# Fitting a minibinder to 16S rRNA aminocarboxypropyltransferase

Let's begin with a phenylalanine. It sits in a loop of our target, the 16S rRNA aminocarboxypropyltransferase from Nitrososphaerota, offering a greasy ring at a site rich in lysine and arginine.

Here is the target: MSESSAIPLELAVLMYRQDDPNKCTASRLVKFKMAKEVRRVPITFLVLNPFAEKMVTPNDMKKFRGICAIDCSWKLATQVINTSKKFFNNRKLPALLAGNPTNYAKLGMLSTVEAISAALYILNYKEMAREILNKFKWGHTFMDLNSEILEDYSHALGQDEIITIEKDYFPHIFNS

And here is our starting binder, 67 residues long: QISESTLEEMRMFAHQYLSPEEREEFKQLEKEGAGKDEDAFMKAFVKLVDRAAERDPDALDFFLYPN

That phenylalanine is target F88. The binder's first helix lies against it and target I43, the third helix runs past target K63 to R65, and the fourth reaches target K36 and the loop from P42 to F45.

Every structure and effect I describe is computed, with outcomes judged from the predicted interface rather than measured. Each mutant is made from the best design so far, the incumbent, and compared with it.

## E to L at position 54

Following this substitution, the binder is predicted to bind more strongly. The glutamate, in helix 3, has no steady partner, whereas leucine rests against target I7. It plausibly extends the nonpolar cover that binder L60 already gives that residue. We carry L54 forward.

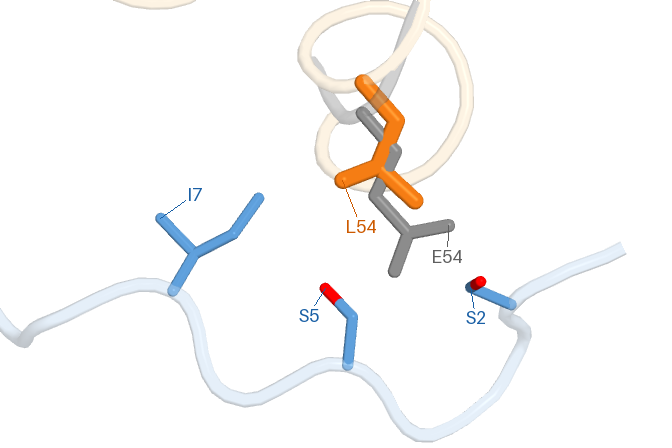
E to L at position 54, with the old side chain gray, the new one orange, and target S2, S5 and I7 blue. In every panel, a dashed line is a polar contact in that particular model; only those that persist from model to model count as bonds in the text.

## K to A at position 43

Under this substitution, predicted binding is essentially unaffected. Either side chain touches target K63 from helix 3. Nearby, binder E38 meets target F88, and binder D39 gains a salt bridge to target K54 but approaches the negative target D60. These changes may offset one another, and the incumbent stays.

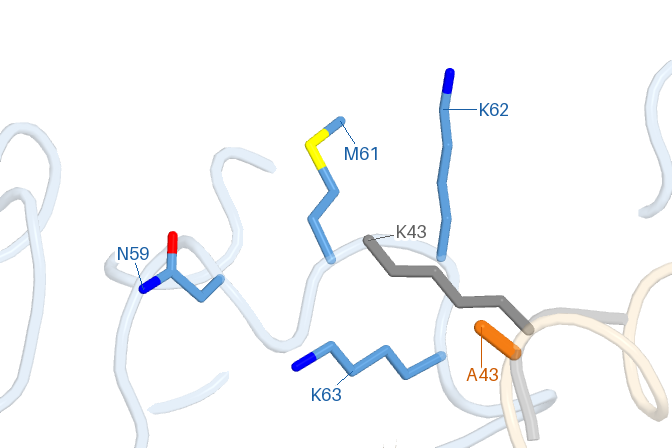
K to A at position 43, near target K62 and K63.

## T to A at position 6

This mutant's engagement with the target likely intensifies, according to the prediction. Threonine in helix 1 touches target I43 and F88, while alanine keeps only I43. The contacts don't explain the gain, though alanine's preference for helices may contribute. A6 joins L54 in the incumbent.

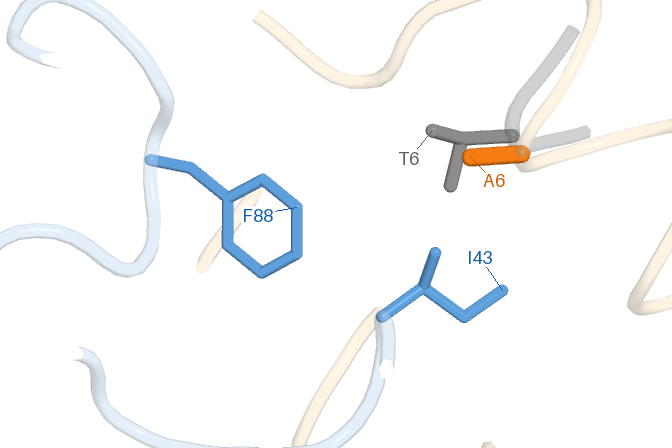
T to A at position 6, with target I43 and F88.

## Y to I at position 65

Let's talk about isoleucine in the binder's tail. It hurts predicted binding. Tyrosine only grazes target K36 and E37, and isoleucine just brushes target R40, but neighboring binder P66 loses its contact with R40. Perhaps the branched side chain shifts the tail. We keep Y65.

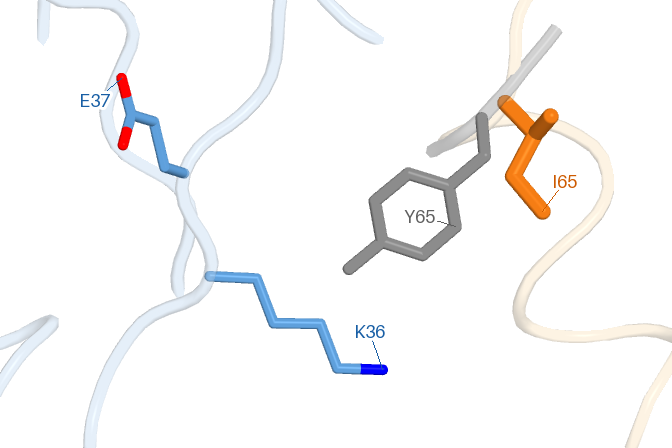
Y to I at position 65, with target K36 and E37.

## L to Y at position 60

Following this substitution, the binder is expected to bind far more weakly. Leucine in helix 4 sits against target I7. Tyrosine meets target R65 instead, while binder L54 loses I7 and binder V49 loses R65. New contacts at binder D39 and M42 don't compensate. The larger ring seems to disrupt the packing around I7, and L60 stays.

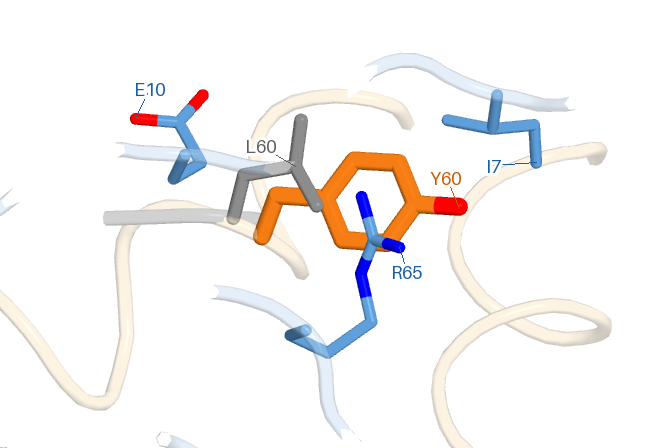
L to Y at position 60, among target I7, E10 and R65.

## K to A at position 43, with A6 present

Under this substitution, modelled binding is now better. Alanine again keeps the contact with target K63, and binder D39 again gains target K54. This time binder S3 and A6 take over target F88 from binder I2 and M42, and binder V49 leaves target R65.

Removing a positive charge beside target lysines may help, but that was equally true earlier. The two backgrounds differ only at position 6, so the benefit appears to depend on context. We carry A43 forward.

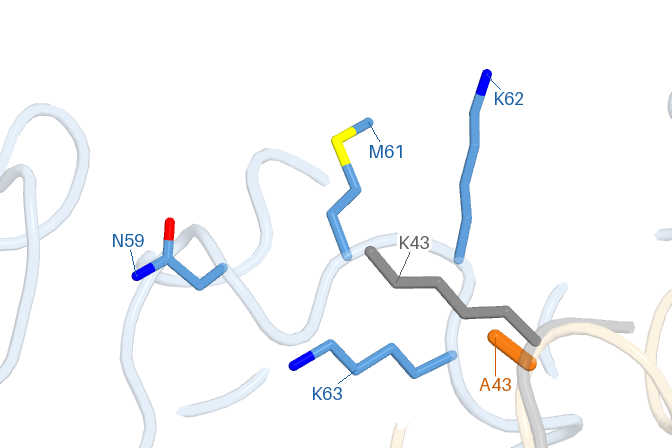
K to A at position 43, with target N59, M61, K62 and K63.

## K to Q at position 47

This mutant's predicted engagement likely remains steady. Neither side chain makes a lasting target contact from this spot in helix 3, which fits the indifference. Binder L60 picks up target R65 without evident benefit, and the incumbent stands.

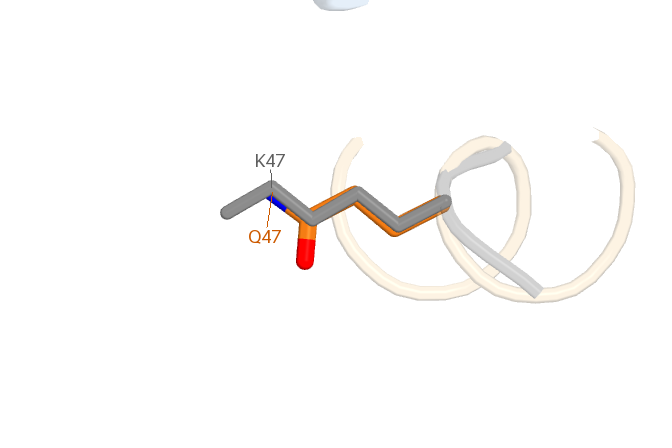
K to Q at position 47, with no target residue near enough to draw.

## D to Y at position 39

Now consider tyrosine at this helix 3 position. It hurts predicted binding badly. Aspartate forms salt bridges with target K54, K63 and R91, despite lying near target D60. With tyrosine there is no reliable pose to inspect. My inference is that this basic cluster wants a compact negative charge, which a bulky neutral ring cannot supply. We keep D39.

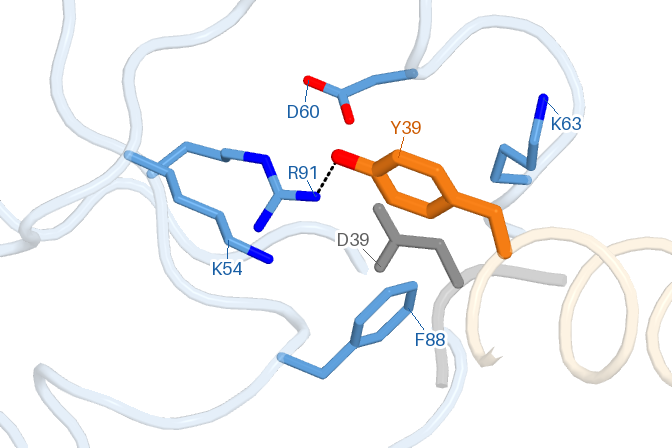
D to Y at position 39, with target K54, D60, K63, F88 and R91.

## E to T at position 9

Following this substitution, the modelled binder holds the target more weakly. Threonine preserves the helix 1 contact with target I43 but gives up glutamate's salt bridge to target R40. Binder F63 also loses its backbone hydrogen bond to R40, suggesting that glutamate helps position the arginine. E9 stays.

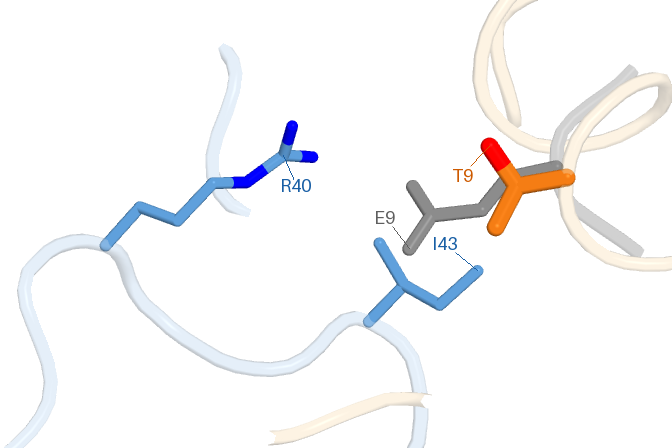
E to T at position 9, beside target R40 and I43.

## Q to N at position 1

Under this substitution, computed binding is about the same. At the binder's very tip, both amides merely skim target F88, so shortening the side chain presumably has little to disturb. The incumbent is unchanged.

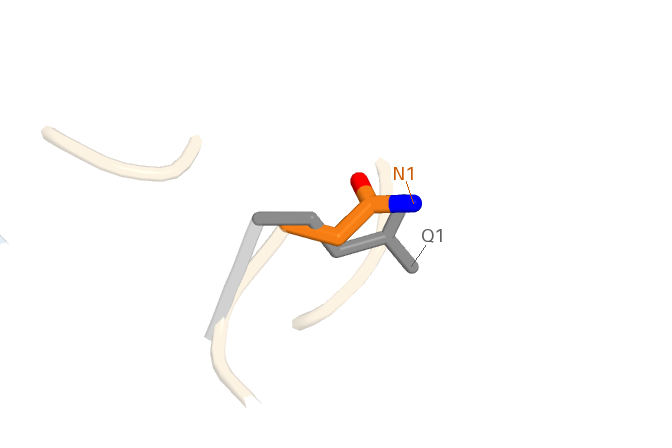
Q to N at position 1, with no target residue within drawing range.

## L to A at position 64

This mutant's engagement is predicted to fade sharply. Leucine reaches from helix 4 to target K36 and F45, while alanine touches only target P42. Binder Y65 settles against K36, but a methyl group probably leaves too much nonpolar space unfilled. We retain L64.

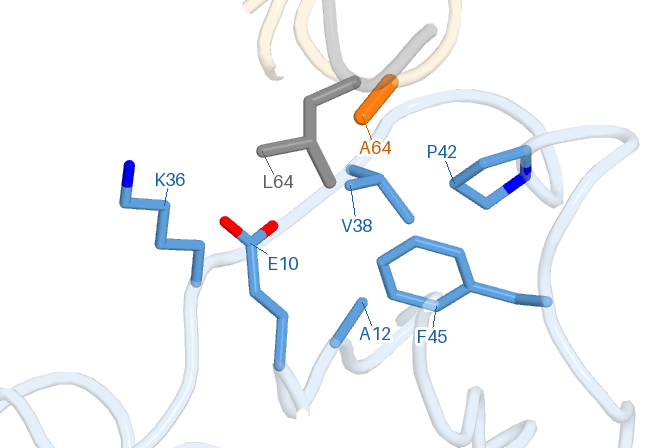
L to A at position 64, among target K36, V38, P42 and F45.

## F to E at position 63

Let's turn to glutamate next door in helix 4. It severely hurts predicted binding. Phenylalanine lies against target I43 and T44 and makes that backbone hydrogen bond to target R40. The mutant cannot be placed with confidence, plausibly because a charge is a poor replacement for a ring covering an isoleucine. F63 stays.

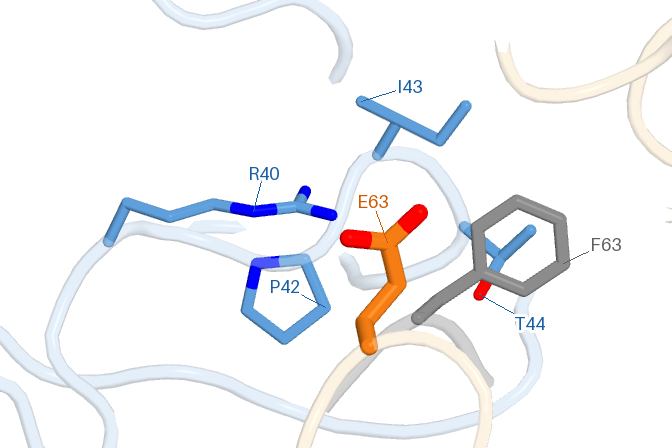
F to E at position 63, laid onto the earlier design's pose beside target R40, P42, I43 and T44.

## Y to F at position 65

Following this substitution, the binder is predicted to bind about as strongly as before. Phenylalanine rests on target K36, where tyrosine only grazes K36 and E37. Taken with the isoleucine result, this suggests that the ring suits the tail and the hydroxyl is dispensable. The incumbent keeps tyrosine.

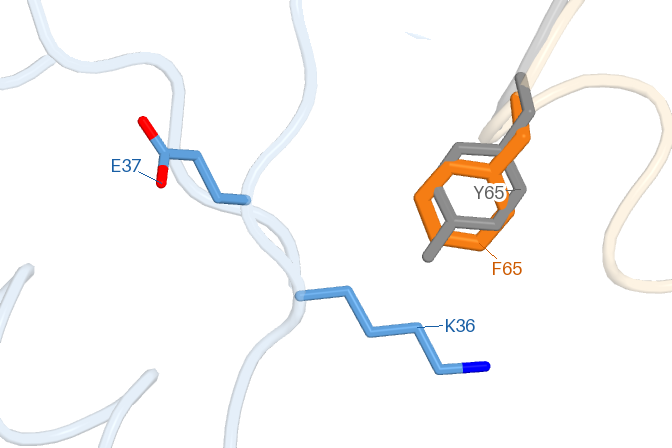
Y to F at position 65, with target K36 and E37.

## D to T at position 50

Under this substitution, predicted binding is far worse. Aspartate in helix 3 touches target I7 and pairs with target R65. The mutant's placement is uncertain, but neutral threonine cannot make that salt bridge, and its branching may also strain the helix. We keep D50.

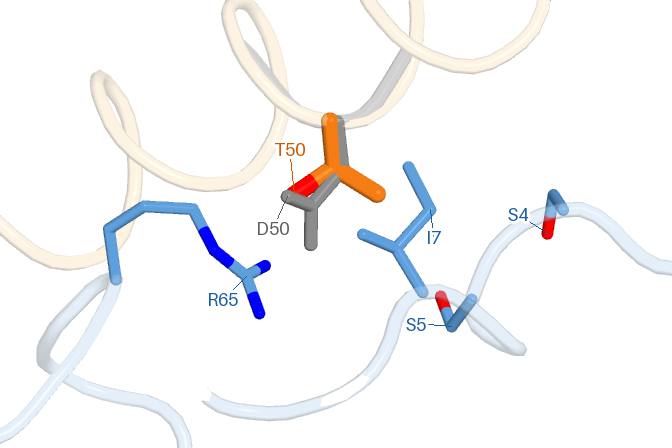
D to T at position 50, laid onto the earlier design's pose near target I7 and R65.

## Q to S at position 1

This mutant's engagement is expected to hold steady. Serine, like glutamine and asparagine, hardly reaches target F88. These polar side chains seem interchangeable here, and Q1 remains.

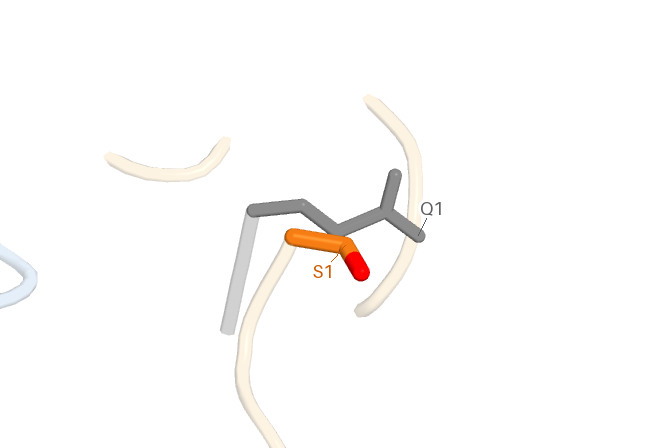
Q to S at position 1, with no target residue close enough to show.

## F to G at position 63

Let's talk about removing this side chain altogether. It greatly hurts predicted binding. The ring that covers target I43 and T44 is gone, and no trustworthy pose emerges. Glycine may loosen the helix, but glutamate also fares badly, so lost packing is the simplest shared explanation. We keep F63.

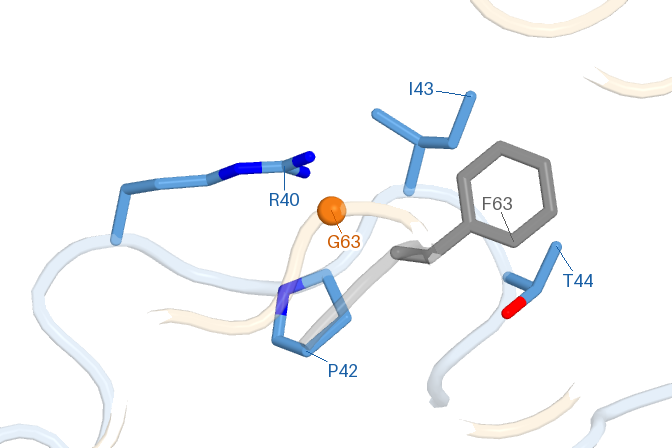
F to G at position 63, laid onto the earlier design's pose with target R40, P42, I43 and T44.

## E to L at position 54, T to A at position 6 and K to A at position 43

These substitutions together give our best design. Its predicted binding is far better than that of the starting binder, and its interface is modelled with confidence.

Here is its sequence: QISESALEEMRMFAHQYLSPEEREEFKQLEKEGAGKDEDAFMAAFVKLVDRAALRDPDALDFFLYPN

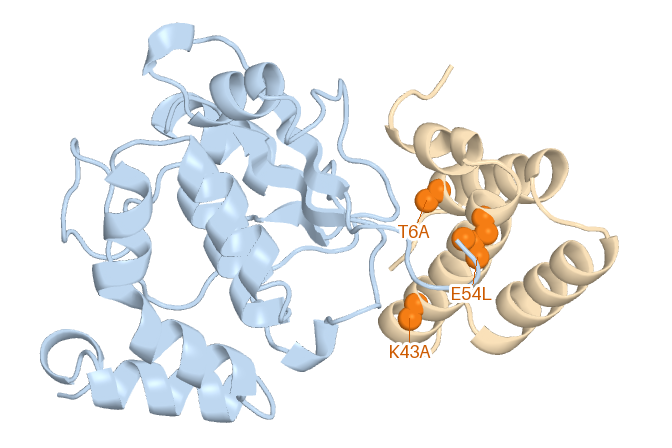
The whole final complex, with the target pale blue, the binder pale orange, and side chains that differ from the start as orange spheres.

So what does this target want? The predictions favor acidic side chains facing its basic residues: binder D39 at target K54, K63 and R91, binder D50 at target R65, and binder E9 at target R40.

They also favor well-fitted nonpolar side chains: binder F63 over target I43 and T44, binder L64 against target K36 and F45, and binder L54 and L60 around target I7. Alanine suits binder position 6, beside target I43 and F88, and with it in place alanine suits position 43 too. Binder positions 1 and 47 tolerate the polar substitutions tried, and position 65 accepts either tyrosine or phenylalanine.

In the binder, the predictions argue against replacing those acids with neutral residues, taking the ring from position 63, shrinking position 64 to alanine, or putting tyrosine at 60 or isoleucine at 65.